# Fitting a minibinder to the UPF0237 protein HMPREF9129_1571

The surface that the binder covers on this Bacillota protein, UPF0237 protein HMPREF9129_1571, consists of a helix, the loop leading into it and the neighbouring strands. An 88-residue minibinder lies against it through helices 1 and 4. All structures and binding effects here are computed predictions, not measurements.

Target sequence (possibly one domain of the protein): MKAILTIIGKDFTGIVYRTSELLVKYNINILDINQTIMDDKFTAMMMVDLTNANTTFTEVVEGFDKLGEEIGVYIKIQNEDIFNKMHRI

Starting binder: SLESAIYYLLDYIQNRPGSLAEVIRRVGRVIRYAERYGGEKVAPIVRELRREKNRLRRLKRRGASDKEINKQLIRIIYVIVKIKDKMN

Every substitution is made in the binder. Each design is built on the current lead, the best so far, and compared with it.

## 1. I13->L

Is I13->L expected to enhance or reduce affinity?

Prediction: Expected to enhance it greatly. Both side chains rest against target F12 from helix 1. Nearby, binder I6 and Y7 gain contact with target Y17, and L10 with V16, while helix 4 loses some contact with F12 and Y17. Helix 1 may settle better, though the cause is unclear. This becomes the current lead.

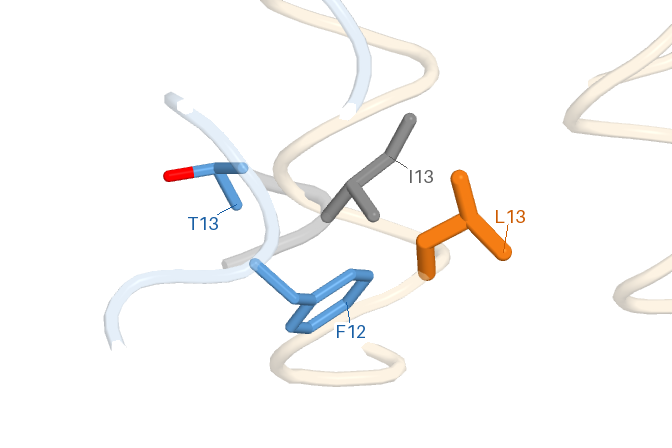
I13->L beside target F12 and T13, with the old side chain gray, the new one orange and target residues blue. These views use one predicted model apiece and draw its polar contacts as dashes; only those that persist from model to model count as bonds in the text.

## 2. I74->F

Relative to the current lead, would I74->F raise or lower binding?

Prediction: Lower it, most likely. In helix 4, I74 sits against target I33, Q35 and F42. Phenylalanine reaches V16 and M46 but leaves Q35, and binder K67 and Y78 lose hydrogen bonds to Q35 and N29. The ring may be too bulky.

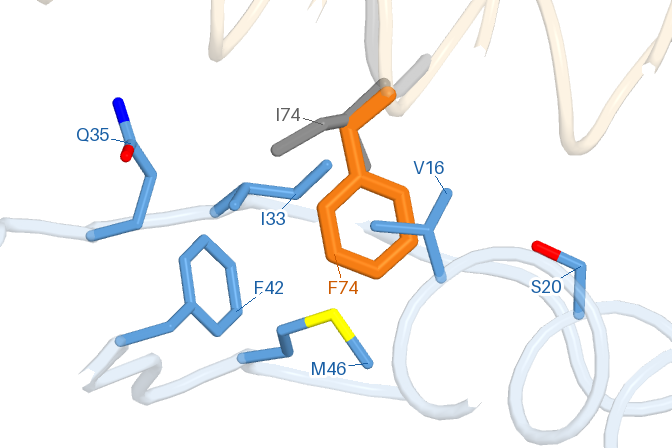
I74->F among target V16, I33, Q35, F42 and M46.

## 3. K71->Q

Does K71->Q raise, lower or preserve predicted binding?

Prediction: Lowers it sharply. K71, in helix 4, forms a salt bridge with target D32. With neutral glutamine, no reliable bound arrangement emerges, suggesting that the charge pair helps position the binder.

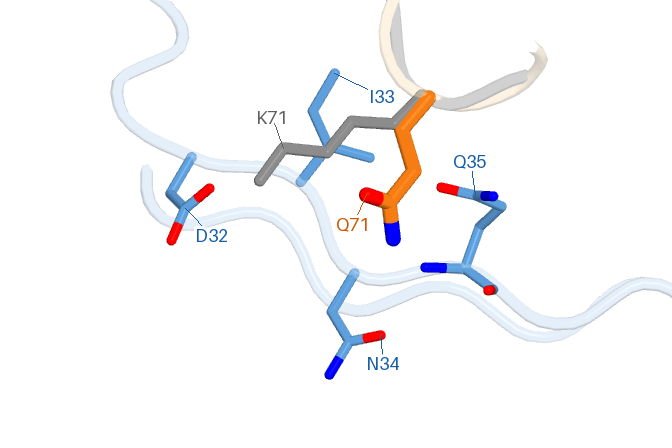
K71->Q laid onto the earlier pose, near target D32, I33, N34 and Q35.

## 4. K67->I

Should we expect K67->I to enhance or reduce affinity?

Prediction: Expected to reduce it severely. From helix 4, K67 hydrogen-bonds to target N34 and Q35. An isoleucine side chain cannot form such bonds, which may be why the binder's placement becomes uncertain.

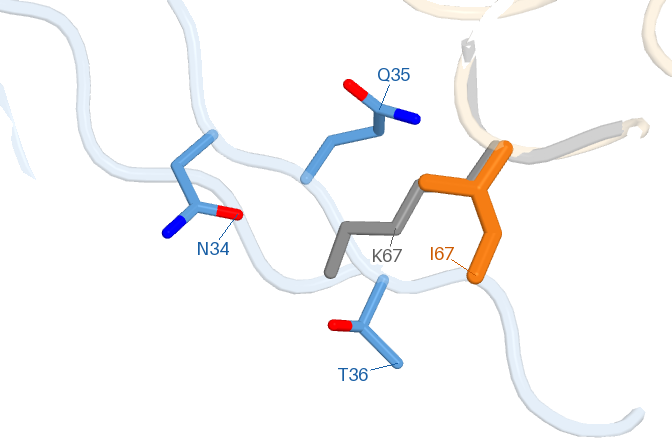
K67->I laid onto the earlier pose, near target N34, Q35 and T36.

## 5. V81->I

Would V81->I strengthen or weaken binding?

Prediction: Neither; binding would likely stay about the same. Both residues lie between helix 4 and target Y17, S20, E21 and V24. The extra carbon seems to fit without reaching anything new, and the lead keeps valine.

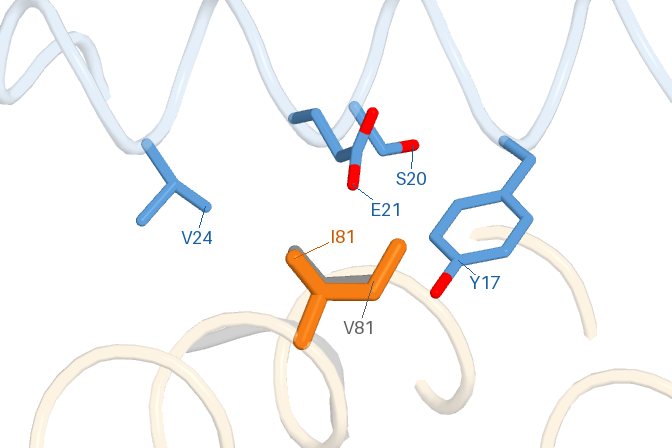
V81->I against target Y17, S20, E21 and V24.

## 6. L13->V

Is L13->V predicted to raise, lower or preserve binding?

Prediction: Roughly preserves it. Valine still meets target F12, and binder L10 now touches that ring too. Since valine branches near the backbone as isoleucine does, branching alone cannot explain the first design's result. Leucine stays.

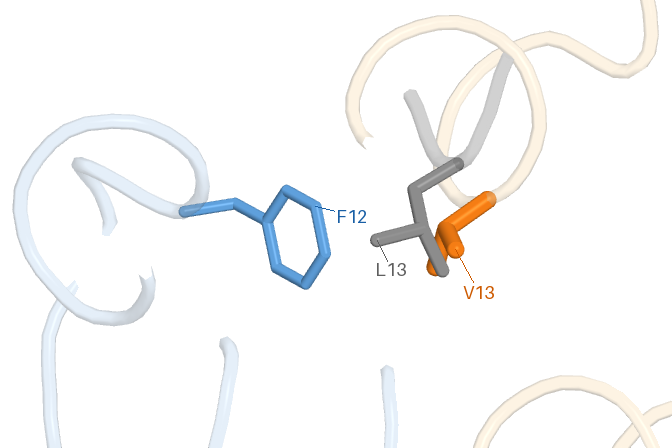
L13->V beside target F12.

## 7. K82->D

Is K82->D expected to help or hurt affinity?

Prediction: Expected to hurt it badly. K82, late in helix 4, leans on target V24. Aspartate holds no consistent contact, and the binder adopts a different pose. Both the shorter reach and the reversed charge could contribute.

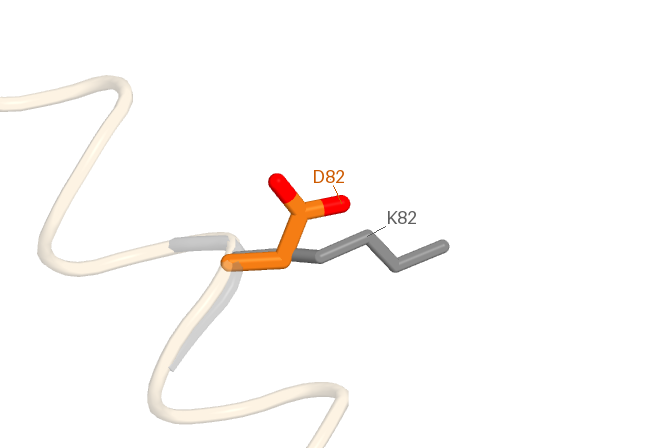
K82->D with the old binder laid onto the new pose and no target residue close enough to draw.

## 8. L13->R

Against the current lead, would L13->R raise or lower binding?

Prediction: Lower it a great deal, most likely. Leucine's contact with target F12 is nonpolar, and with arginine the model cannot place the binder reliably. A long, charged side chain probably suits that spot poorly.

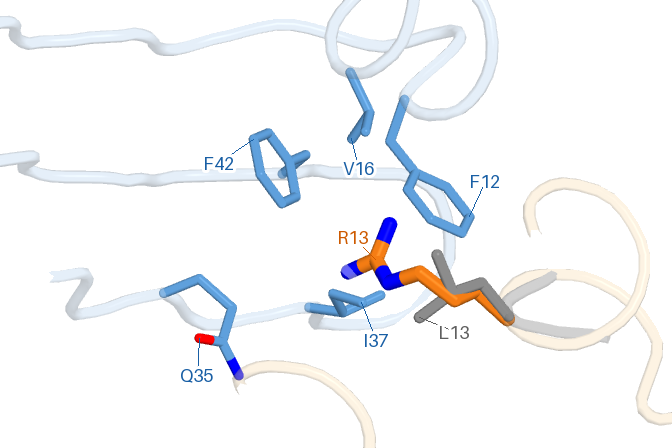
L13->R laid onto the earlier pose, near target F12, V16, Q35, I37 and F42.

## 9. L13->D/K82->T

Does L13->D/K82->T raise, lower or preserve computed binding?

Prediction: Lowers it sharply. The pair replaces the side chains touching target F12 and V24 with shorter, polar ones, and no dependable complex results. Either substitution, or both, could be responsible.

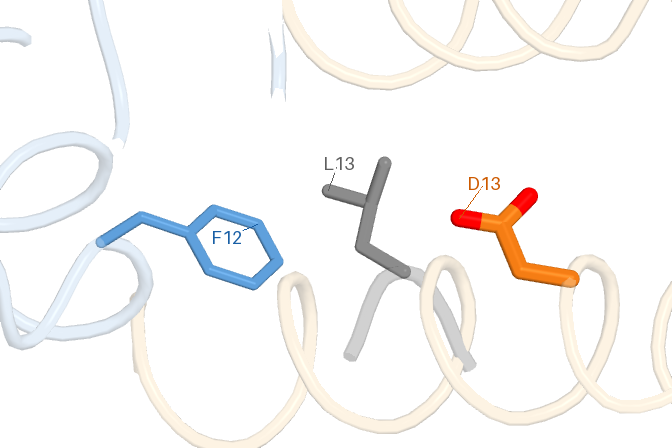
L13->D laid onto the earlier pose, beside target F12.

## 10. L13->A

Would you expect L13->A to enhance or reduce affinity?

Prediction: Expected to reduce it greatly. The pose again becomes uncertain. Alanine is nonpolar, but its methyl group is probably too small to cover target F12 as leucine or valine does.

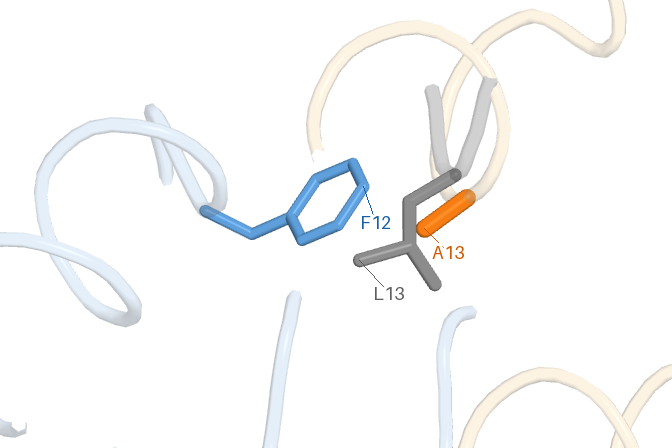
L13->A laid onto the earlier pose, beside target F12.

## 11. K84->R

Would K84->R move binding up or down from the current lead?

Prediction: Far down, most likely. Near the end of helix 4, K84 only grazes target Y17. Arginine keeps the charge, yet no convincing pose is found. The contacts do not explain so large an effect.

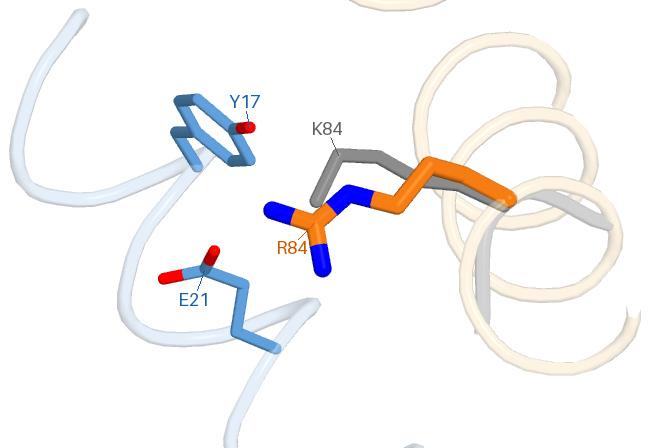
K84->R laid onto the earlier pose, near target Y17 and E21.

## 12. L10->Q/Q14->R

Does L10->Q/Q14->R raise, lower or preserve modelled binding?

Prediction: Raises it. In helix 1, L10 touches target T13, V16 and Y17. Glutamine trades T13 for G14 and adds a hydrogen bond to the Y17 backbone. Binder Q14 rests on target F12, whereas R14 finds no lasting partner. The new bond is a plausible cause, but neither substitution is tested alone. Both enter the current lead.

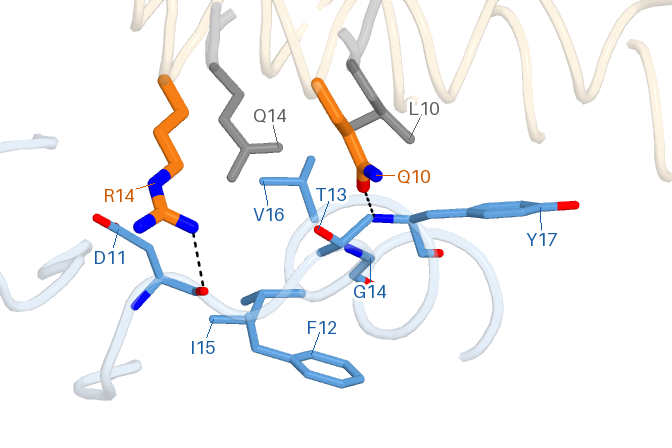
L10->Q/Q14->R beside the target stretch from D11 to Y17.

## 13. R14->Y/R75->V

Is R14->Y/R75->V expected to enhance or reduce affinity?

Prediction: Expected to reduce it. Tyrosine gains contacts that R14 lacks, with target F12, I37 and F42. In helix 4, however, R75 hydrogen-bonds to the backbone of target I30 and L31, while valine merely brushes I33. That loss may outweigh the new packing, though the two effects cannot be separated.

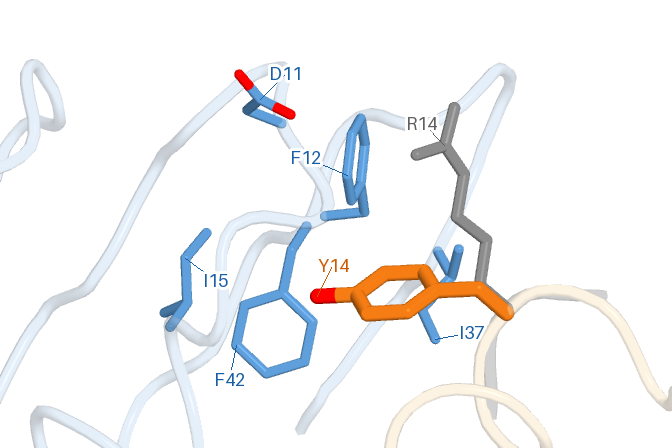
R14->Y near target F12, I37 and F42.

## 14. I6->Q/R75->K

Relative to the current lead, would I6->Q/R75->K raise or lower binding?

Prediction: Lower it steeply, most likely. In helix 1, Q6 still touches target Y17 as isoleucine does, but binder E3 and Y7 lose that ring. K75 keeps arginine's charge without its backbone bonds to target I30 and L31, and scarcely reaches I33. Either side of the interface could account for the drop.

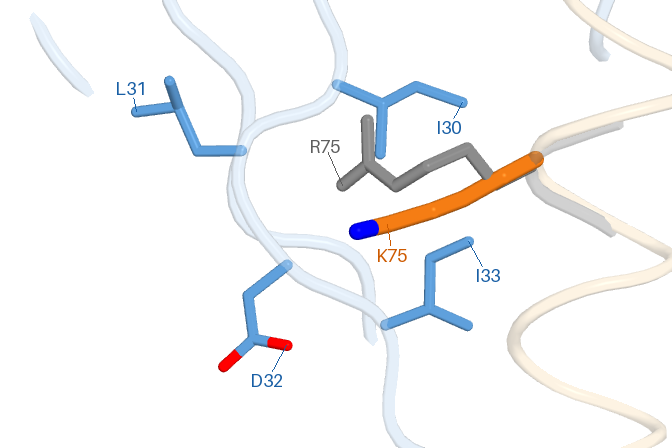
R75->K near target I30, L31, D32 and I33.

## 15. K71->R/R75->P

Is K71->R/R75->P predicted to raise, lower or preserve binding?

Prediction: Lowers it. R71 keeps the salt bridge to target D32 and adds a bond to the I33 backbone, while binder Q10 gains one to the V16 backbone. Proline touches target I33 but gives up R75's hydrogen bonds and may distort helix 4. It is the likelier culprit, though not an isolated one.

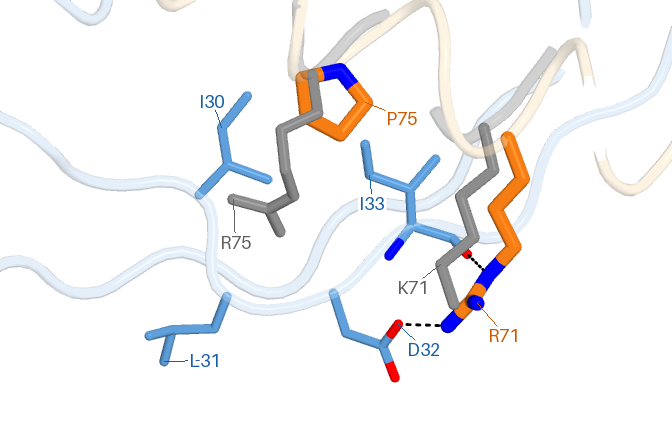
K71->R/R75->P along target I30, L31, D32 and I33.

## 16. K82->F

Should K82->F be expected to enhance or reduce affinity?

Prediction: Expected to reduce it. Phenylalanine touches target V24 just as lysine does, so the contacts offer no explanation. Taken with the aspartate result, this hints that lysine's flexibility or positive charge matters.

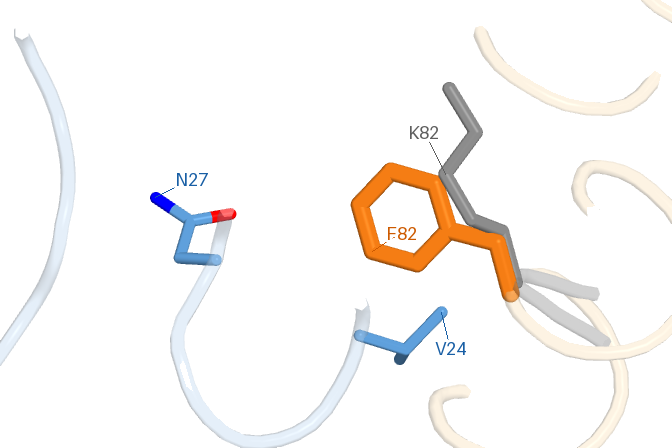
K82->F near target V24 and N27.

## 17. K71->Q

In the current lead, which now carries Q10 and R14, would K71->Q raise or lower binding?

Prediction: Lower it greatly, most likely. This time a pose emerges: glutamine lies along target I33, N34 and Q35 and hydrogen-bonds to the Q35 backbone. These contacts apparently cannot replace lysine's salt bridge to D32.

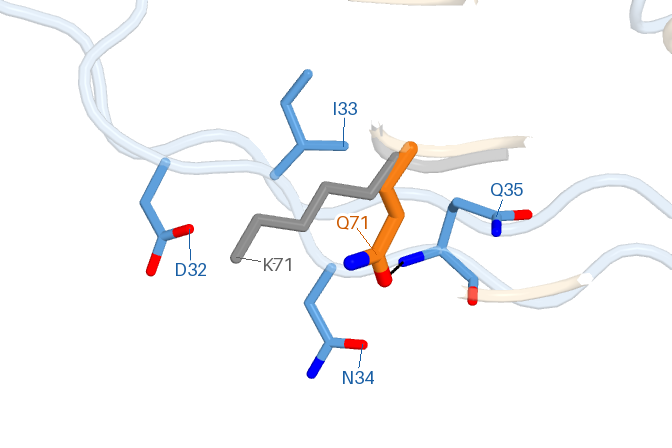
K71->Q beside target D32, I33, N34 and Q35.

## 18. Q10->E

Does Q10->E raise, lower or preserve predicted binding?

Prediction: Raises it. Glutamine bonds to the backbone of target Y17, while glutamate bonds to the backbone from G14 through Y17, where the target helix begins. A helix's first turn has unpaired NH groups and a partial positive charge, so the carboxylate probably caps it. Binder L13 also gains contact with target F42. This becomes the current lead.

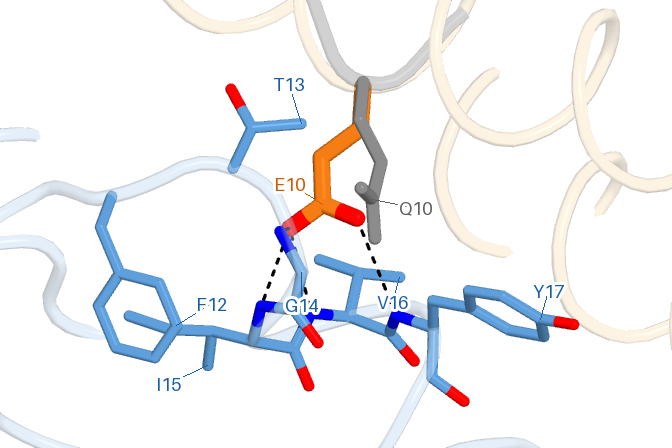
Q10->E beside target G14, I15, V16 and Y17.

## What this target wants

The best design overall carries I13->L, Q14->R and L10->E, the last reached by way of glutamine. It is predicted to bind far better than the starting binder, with a confidently modelled interface.

Final binder: SLESAIYYLEDYLRNRPGSLAEVIRRVGRVIRYAERYGGEKVAPIVRELRREKNRLRRLKRRGASDKEINKQLIRIIYVIVKIKDKMN

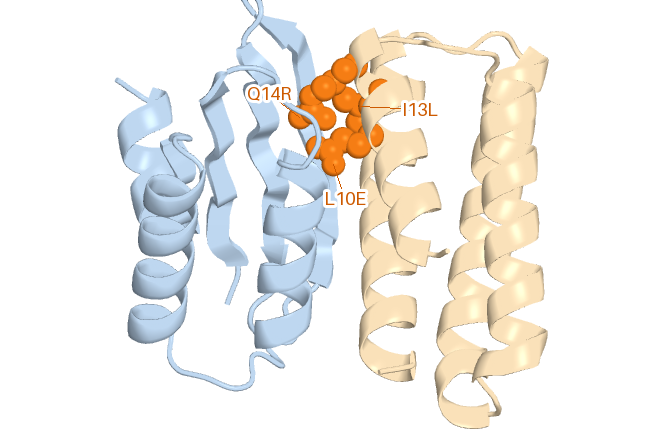
The whole final complex, with the target pale blue, the binder pale orange and side chains that differ from the start as orange spheres.

On binder helix 1, the predictions favor glutamate at 10, facing the start of the target helix, and leucine or valine at 13, near target F12 and F42. Binder E3, I6 and Y7 gather around target Y17.

On helix 4, they favor lysine at 71 for target D32, hydrogen-bonding lysine at 67, and isoleucine over phenylalanine at 74. Arginine at 75 appears useful for bonding to the strand backbone, although it is only ever replaced alongside another substitution. Valine or isoleucine serves at 81. Binder Y78, never varied, spans target S20, L23, V24 and I30.

The predictions argue against a tiny or charged side chain at binder position 13, losing the charge at 71, aspartate or phenylalanine at 82, and arginine at 84. Extra contacts alone are a poor guide: the favored designs pair nonpolar side chains of the right size with well-placed charges and backbone hydrogen bonds.